# Fitting a minibinder to a charged strand of a Chitinophaga protein

An exposed beta strand poses a mixed chemical problem: its backbone needs hydrogen-bond partners, its hydrocarbon side chains favor burial, and its charges need water or an opposite charge. Here the strand belongs to a membrane-binding protein from an unclassified Chitinophaga, and the sequence may be just one domain of it.

Target: MAHPARLQNKLLWLVLLYHFAHCTQQSQKEIVKRIINAKDVRFVMRNGVAWWGNEPFSGTVYMLYPGTGDTAWIESFINGKEEGVWKKIFPNGRLNEQRGFIDGKKSGEFIAYWESGKKQLQYFFKDGEYEGTCREWNRDGLLVREMNYHNGYEEGAQKQFYDNGKIRSNYIVHNGKRYGLLGTKSCVNVSDSVFKR

Starting binder, 76 residues: MSEVYFGKGEFKGIEVEIEVVKEDDDIEIIFEWDGDVDLSEEELEELIEKVADIDDDDIDKAVEKLKKKGFNIEEE

Folding the sequences together gives this model.
Amino acid sequence: MAHPARLQNKLLWLVLLYHFAHCTQQSQKEIVKRIINAKDVRFVMRNGVAWWGNEPFSGTVYMLYPGTGDTAWIESFINGKEEGVWKKIFPNGRLNEQRGFIDGKKSGEFIAYWESGKKQLQYFFKDGEYEGTCREWNRDGLLVREMNYHNGYEEGAQKQFYDNGKIRSNYIVHNGKRYGLLGTKSCVNVSDSVFKR
Amino acid sequence: MSEVYFGKGEFKGIEVEIEVVKEDDDIEIIFEWDGDVDLSEEELEELIEKVADIDDDDIDKAVEKLKKKGFNIEEE
């Protein structure tokens, strides 16, 4: 005992499902991502925004070394703002630097190397601000700066060294106040501040 | 004058559109895909390396190399 109404209901349901799927697909087509060479004249930086012709650029721009065709750098964008991983590579194929961005703001690790492959710097960012332990090394691999940050402000142990490894500054920041060897003339008694290390 | 080829391909299950442009003595290859699809850093670098390996000044040779790399290039 099949009713025509049961068949019509199944057909109506299939039409609604098709319409829903069609609408869902259309709502997903707002951005096209591209991989392009930096020499493409359609790519232009204007007022701090990356453009692809008349639309904000989304995707990855790369540059190659002349002669070898090895990658020299990669930069990524979403809607014209810095986004994702940015890399620079030395002609010898070693990583020069790598940075991260989210919505145009520095985010995560920024690491760089000397051409020898030794570390040059390692910074961390959160929402565009220094965060965590940031380090710098000289060309011989010696640590020359070790600074601690929270929300862009110094907090905790702060150390700097001369290129020969001798201490240049060694202080602690707590509640916005510095205690220890500041590398300048200071009325602060260093022994009172640093004995608790 | 400029020569332009358009094609389609698949990269790791992702549909990509390809533009091959010759302007003067330079050939440029552009990949395009749906912006709702994110490629990993490794996947992006792999695509760039495939382009970097193509240094021909002949657009037909560049298209042939793209086909050998698994892309279907069709004139539109």
């Amino acid at each position: 005992m099949a009713h025509p109404a049961r068949l019509q209901n199944k057909l109506l349901w299939l039409v609604l499902l098709y319409h829903f799927a069609h609408c869902t697909q259309q709502s997903q087509k707002e951005i096209v991502k591209r991989i392009i060479n930096a020499k493409d004249v359609r790519f232009v930086m204007r007022n701090g925004v990356a453009w692809w012709g008349n639309e904000p650029f989304s995707g990855t721009v790369y540059m190659l070394y002349p002669g070898t065709g090895d990658t020299a750098w990669i930069e990524s964008f979403i809607n014209g703002k810095e986004e994702g991983v940015w890399k620079k590579i030395f002609p010898n194929g070693r990583l020069n630097e790598q940075r991260g961005f989210i919505d145009g703001k520095k985010s995560g690790e920024f690491i760089a190397y000397w051409e020898s492959g030794k570390k040059q710097l390692q910074y961390f960012f959160k929402d565009g601000e220094y965060e965590g332990t940031c380090r710098e090394w000289n060309r011989d691999g010696l640590l020359v700066r070790e600074m601690n940050y929270h929300n862009g402000y110094e907090e905790g142990a702060q150390k700097q060294f001369y290129d020969n490894g001798k201490i240049r500054s060694n202080y602690i920041v707590h509640n916005g106040k510095r205690y220890g060897l500041l590398g300048t003339k200071s009325c602060v008694n260093v022994s009172d501040s640093v004995f608790k290390r | 004058m400029s020569e332009v080829y358009f094609g389609k391909g698949e990269f790791k299950g992702i549909e990509v559109e390809i533009e091959v442009v010759k302007e003067d003595d330079d050939i440029e290859i552009i990949f395009e895909w749906d912006g709702d699809v994110d490629l990993s850093e490794e996947e992006l670098e792999e695509l760039i390396e495939k382009v970097a390996d193509i240094d021909d000044d002949d657009i037909d040779k560049a298209v042939e190399k793209l086909k050998k790399k698994g892309f279907n290039i069709e004139e539109e």

All structures and binding effects described here come from prediction, not from laboratory measurement.

The binder's third strand pairs with the target around Lys33 and Ile35, while its first helix lies against neighboring side chains. Each mutant is built on the running best and compared with it, and its mutations carry forward only if it takes over that role.

## 1. Leucine 44 to phenylalanine

Binder Leu44, in the first helix, rests against target Ile35. Scored against the target, the phenylalanine mutant shows a large loss in predicted affinity. No reliable complex emerges, perhaps because a rigid ring cannot fit where the branched leucine sits.

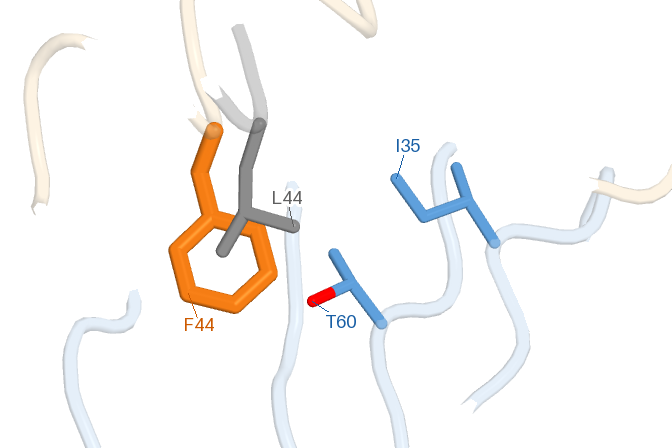
Leucine 44 to phenylalanine beside target Ile35 and Thr60, with the old side chain gray, the new one orange and target residues blue. Throughout, dashed lines are the polar contacts of just the one model drawn; the text goes by what most predictions agree on, which may be fewer bonds.

## 2. Glutamate 32 to leucine

On the pairing strand, binder Glu32 lies against target Val32 and Arg34 and forms a salt bridge with the arginine. Leucine, compared with the running best, produces much looser predicted binding. It touches both residues but loses the bridge. A bulky nonpolar group may suit this charged neighborhood poorly.

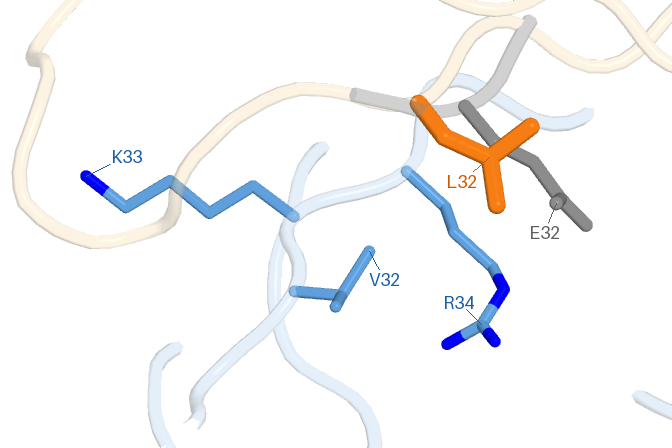
Glutamate 32 to leucine, with target Val32, Lys33 and Arg34.

## 3. Glutamate 32 to tyrosine

The same binder glutamate, partner to target Arg34, now becomes aromatic. Checked in silico, this looks like a major downgrade. The model cannot place the binder with confidence, again suggesting that large, mostly hydrophobic groups fit badly here.

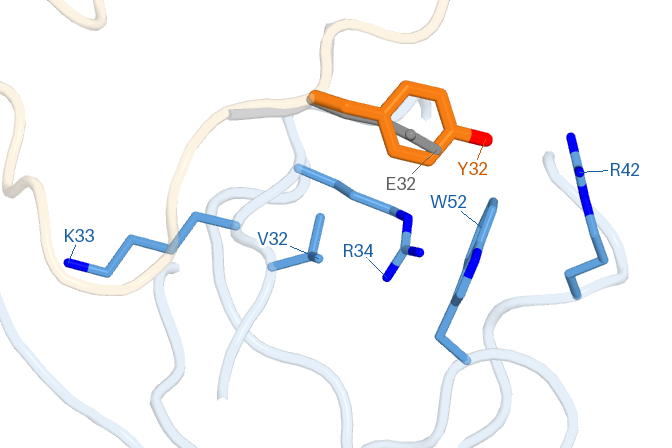
Glutamate 32 to tyrosine, overlaid on the earlier pose, with target Val32, Lys33, Arg34, Arg42 and Trp52.

## 4. Phenylalanine 31 to tryptophan

Binder Phe31 meets target Ile35 through both a backbone hydrogen bond and its side chain. With tryptophan introduced, predicted affinity rises, and this mutant becomes the running best. Both interactions persist, and binder Ile48 now reaches Ile35 too, although binder Ala52 leaves target Leu64. The broader ring probably improves packing around Ile35.

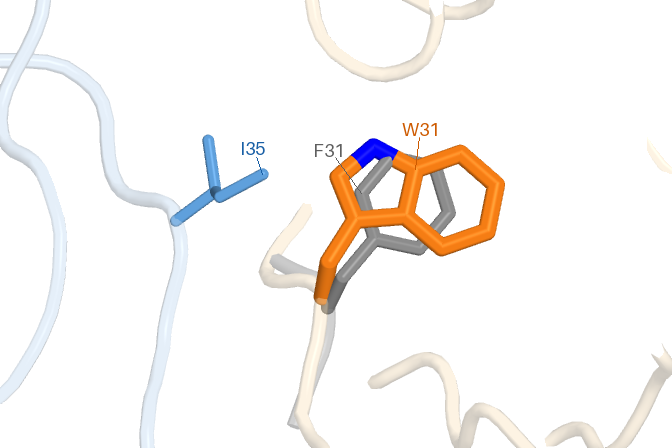
Phenylalanine 31 to tryptophan, with target Ile35.

## 5. Glutamate 28 to tyrosine and isoleucine 48 to phenylalanine

Binder Glu28 sits near the like charge of target Asp40, while binder Ile48 touches target Ile35 and Tyr62. Together the mutations bring a steep loss in computed affinity. Tyr28 lies against target Lys39 and Asp40, and Phe48 contacts target Tyr62, Thr71 and Ile74. Positions 44 and 48 both let go of Ile35, a plausible cost, though neither mutation can be singled out.

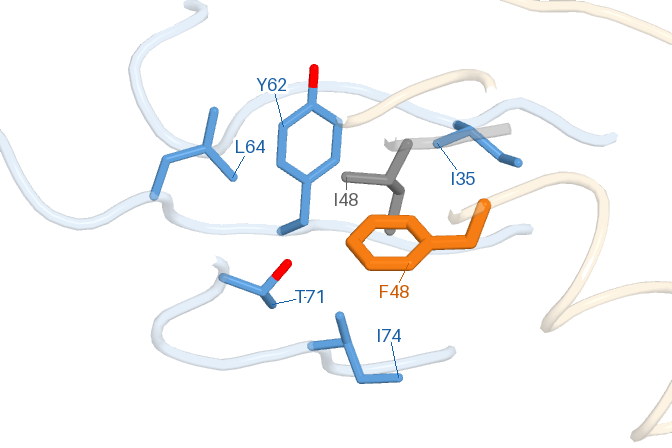
Isoleucine 48 to phenylalanine, with target Ile35, Tyr62, Leu64, Thr71 and Ile74.

## 6. Aspartate 26 to leucine and leucine 44 to tyrosine

Binder Asp26 only grazes target Lys39, and binder Leu44 leans on target Ile35. The pair produces far looser modelled binding, with no dependable placement. This echoes the earlier ring at position 44, although Leu26 may also contribute.

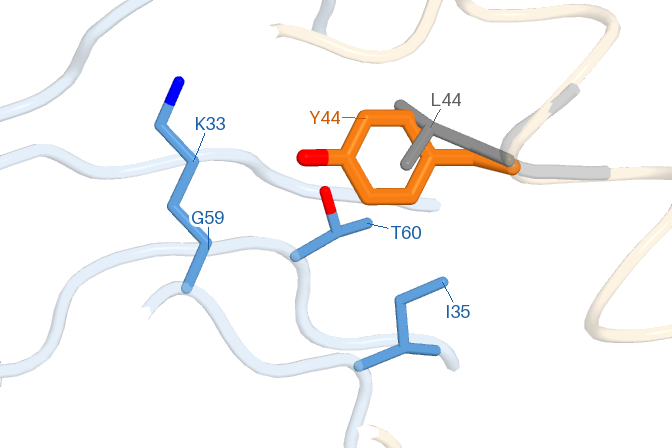
Leucine 44 to tyrosine, overlaid on the earlier pose, with target Lys33, Ile35, Gly59 and Thr60.

## 7. Aspartate 38 to alanine

From a loop, binder Asp38 forms a salt bridge with target Lys33. In silico, alanine looks like a downgrade. It hardly reaches the lysine, but a single substitution cannot tell us whether the missing bridge or a change in the loop is responsible.

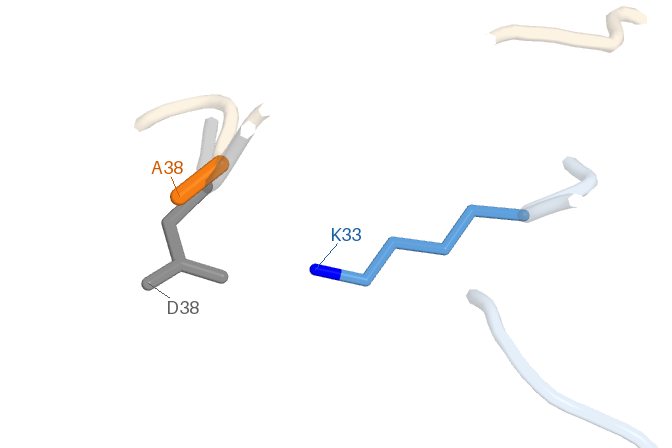
Aspartate 38 to alanine, with target Lys33.

## 8. Tryptophan 33 to tyrosine

Binder Trp33 pairs with the backbone of target Lys33 and covers Lys33, Arg34 and Ile35. With tyrosine in place, expected affinity climbs, giving a new running best. Tyr33 keeps everything but the Arg34 contact, and binder Leu44 gains target Thr60. The smaller ring may let the helix settle more comfortably.

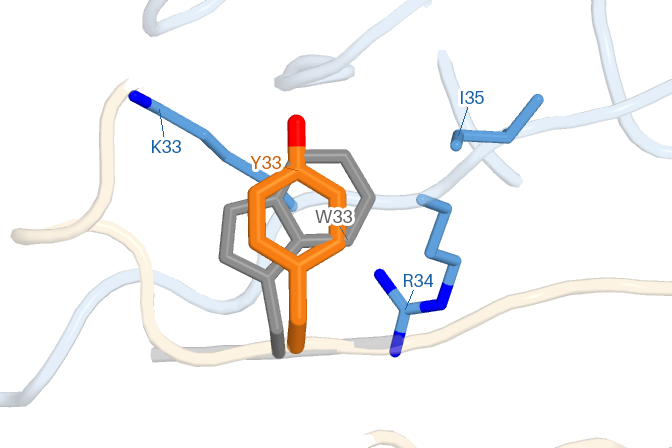
Tryptophan 33 to tyrosine, with target Lys33, Arg34 and Ile35.

## 9. Glutamate 28 to aspartate

Binder Glu28 currently touches target Lys39 and Asp40. The aspartate mutant shows essentially no change in predicted affinity and is set aside. The side chain loses Lys39, while the backbone of binder Ile27 gains a hydrogen bond to it. Any repulsion from Asp40 presumably remains.

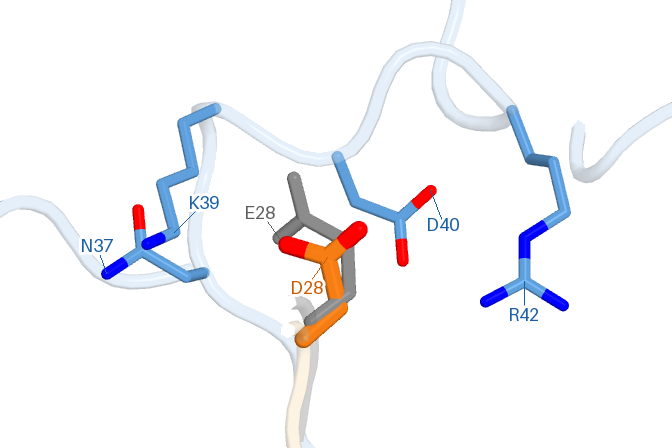
Glutamate 28 to aspartate, with target Asn37, Lys39, Asp40 and Arg42.

## 10. Glutamate 32 to serine

Binder Glu32 still bridges to target Arg34. Serine produces roughly equivalent predicted binding, so glutamate stays. The small side chain merely brushes target Val32, Lys33 and Arg34. The bridge therefore seems dispensable, and the trouble with leucine and tyrosine more likely lies in their hydrophobic bulk.

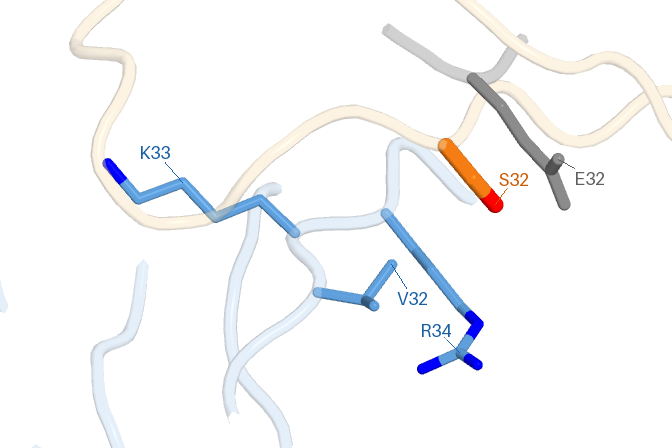
Glutamate 32 to serine, with target Val32, Lys33 and Arg34.

## 11. Isoleucine 27 to valine and glutamate 45 to aspartate

Binder Ile27 scarcely meets target Lys39, and binder Glu45 forms a salt bridge with target Lys87. Checked computationally, the pair looks like a wash and is not kept. Both interactions survive, consistent with conservative substitutions, though binder Leu44 loses target Thr60.

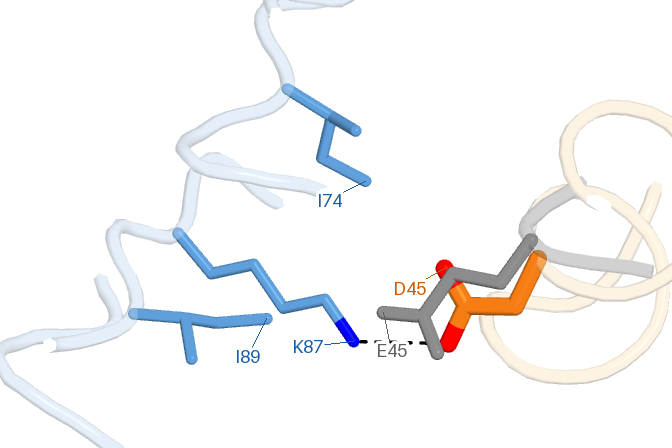
Glutamate 45 to aspartate, with target Ile74, Lys87 and Ile89.

## 12. Isoleucine 30 to phenylalanine and tryptophan 31 to isoleucine

Binder Ile30 nestles against target Arg34, Ile36 and Trp52, and binder Trp31 covers target Ile35. With both replaced, predicted affinity falls sharply. Phe30 trades Arg34 for target Asp40 and Arg42, and the salt bridge from binder Glu19 to Arg42 disappears. Ile31 still contacts Ile35, but with a smaller side chain. Crowding at 30, thinner packing at 31, or both could be responsible.

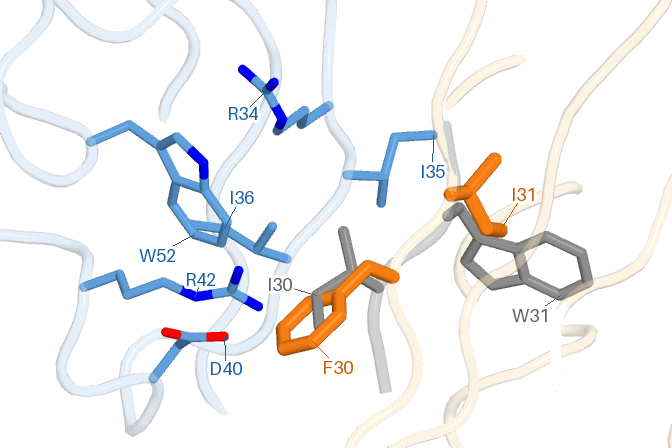
Isoleucine 30 to phenylalanine and tryptophan 31 to isoleucine, with target Arg34, Ile35, Ile36, Asp40, Arg42 and Trp52.

## 13. Aspartate 38 to tyrosine

Binder Asp38, the charged partner of target Lys33, now becomes a ring. Computed affinity is about unchanged, and aspartate is retained. Tyr38 makes no lasting target contact, so losing the bridge cannot by itself account for the alanine result. The contacts leave that difference unexplained.

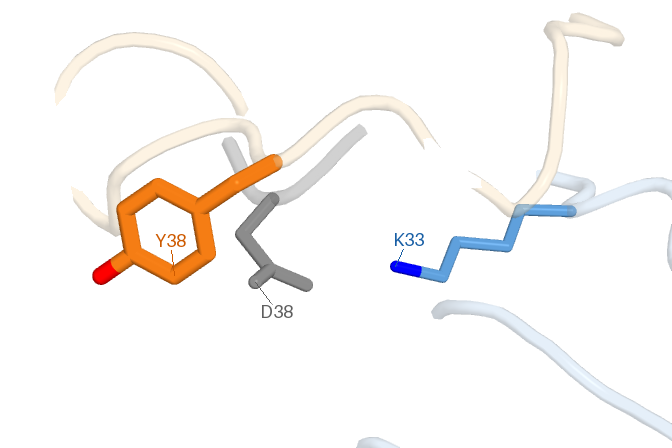
Aspartate 38 to tyrosine, with target Lys33.

## 14. Glutamate 28 to alanine and leucine 47 to tyrosine

Binder Glu28 adjoins target Lys39 and Asp40, and binder Leu47 touches target Ile35. The double mutant gives much weaker predicted binding. Ala28 only skims Asp40. Tyr47 keeps Ile35, but binder Ile48 moves from Ile35 to target Ile74. The ring may displace the helix, though lost packing at 28 could matter too.

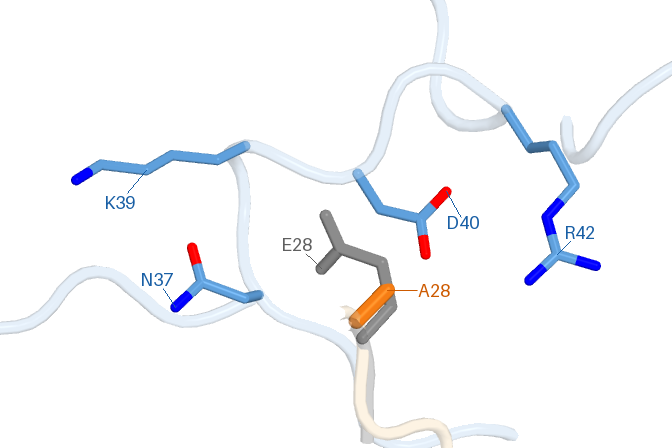
Glutamate 28 to alanine, with target Asn37, Lys39, Asp40 and Arg42.

## 15. Tyrosine 33 to tryptophan and isoleucine 48 to valine

Binder Tyr33 lies on target Lys33 and Ile35, and binder Ile48 on target Ile35 and Tyr62. In silico, the combination looks like a severe downgrade. The binder relocates, putting Trp33 against target Asn170, Gly180 and Leu181, and Val48 against target His174 and Tyr179. Mutant 4 differs only in having Ile48 and holds the original site, so the shorter valine probably helps unseat the binder.

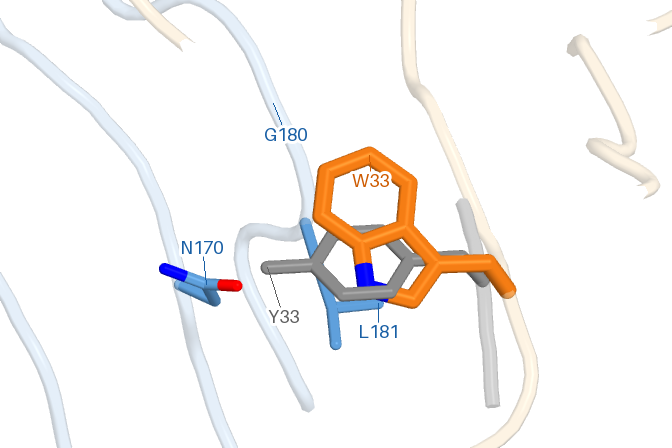
Tyrosine 33 to tryptophan, with the old binder overlaid on the new pose, beside target Asn170, Gly180 and Leu181.

## 16. Glutamate 28 to methionine and glutamate 49 to glutamine

Binder Glu28 faces target Lys39 and Asp40, while binder Glu49, in the helix, has no stable target partner. With both mutations introduced, predicted affinity rises, and the mutant becomes the running best.

Met28 keeps both neighbors without a negative charge beside Asp40. Gln49 hydrogen-bonds to target Thr71 and the backbone of target Gly69. Elsewhere, binder Glu23 gains a salt bridge to target Arg42 while nearing Asp40, binder Glu45 loses target Lys87, and binder Ile48 leaves target Ile35. Relieved repulsion and new hydrogen bonds are both plausible causes, but their shares cannot be separated.

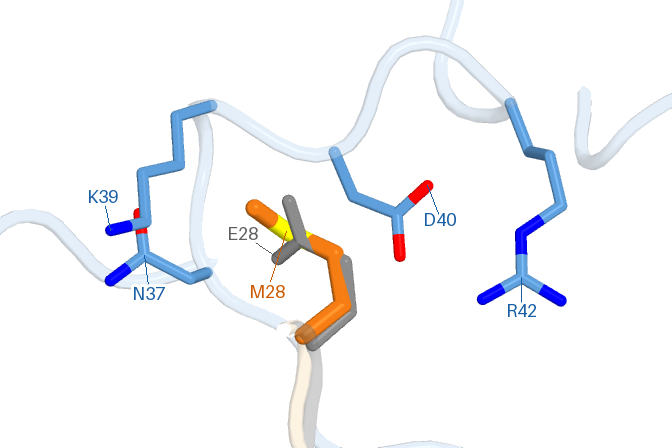
Glutamate 28 to methionine, with target Asn37, Lys39, Asp40 and Arg42.

## The resulting design

Mutant 16 is the best overall, carrying Met28, Trp31, Tyr33 and Gln49. Its interface is confidently modelled, and it is predicted to bind far better than the starting design.

Final binder: MSEVYFGKGEFKGIEVEIEVVKEDDDIMIIWEYDGDVDLSEEELEELIQKVADIDDDDIDKAVEKLKKKGFNIEEE

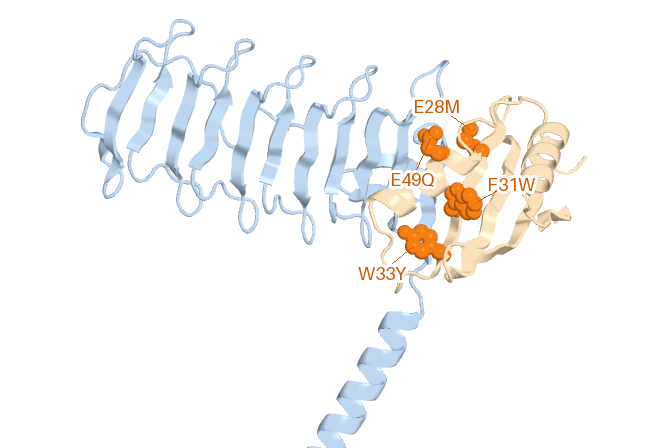
The final complex, with the target pale blue, the binder pale orange and side chains that differ from the start as orange spheres.

## What this target wants

The predictions favor backbone pairing from binder positions 31 and 33 to target Ile35 and Lys33, with tryptophan at 31 and tyrosine at 33. Around that core they favor aliphatic side chains: binder Leu44 and Leu47 on target Ile35, Ile48 on target Tyr62, and Ile30 against target Ile36 and Trp52.

At the edges, they favor a flexible, uncharged methionine at 28, beside target Asp40, together with glutamine at 49, by target Gly69 and Thr71. Acidic binder residues complement the target's basic ones, but the salt bridges from 32 and 38 appear replaceable.

The models argue against hydrophobic bulk at 32, alanine at 38 and a ring at 44. Rings at 30, 47 and 48, and valine at 48, also look risky, although each appears only alongside another mutation.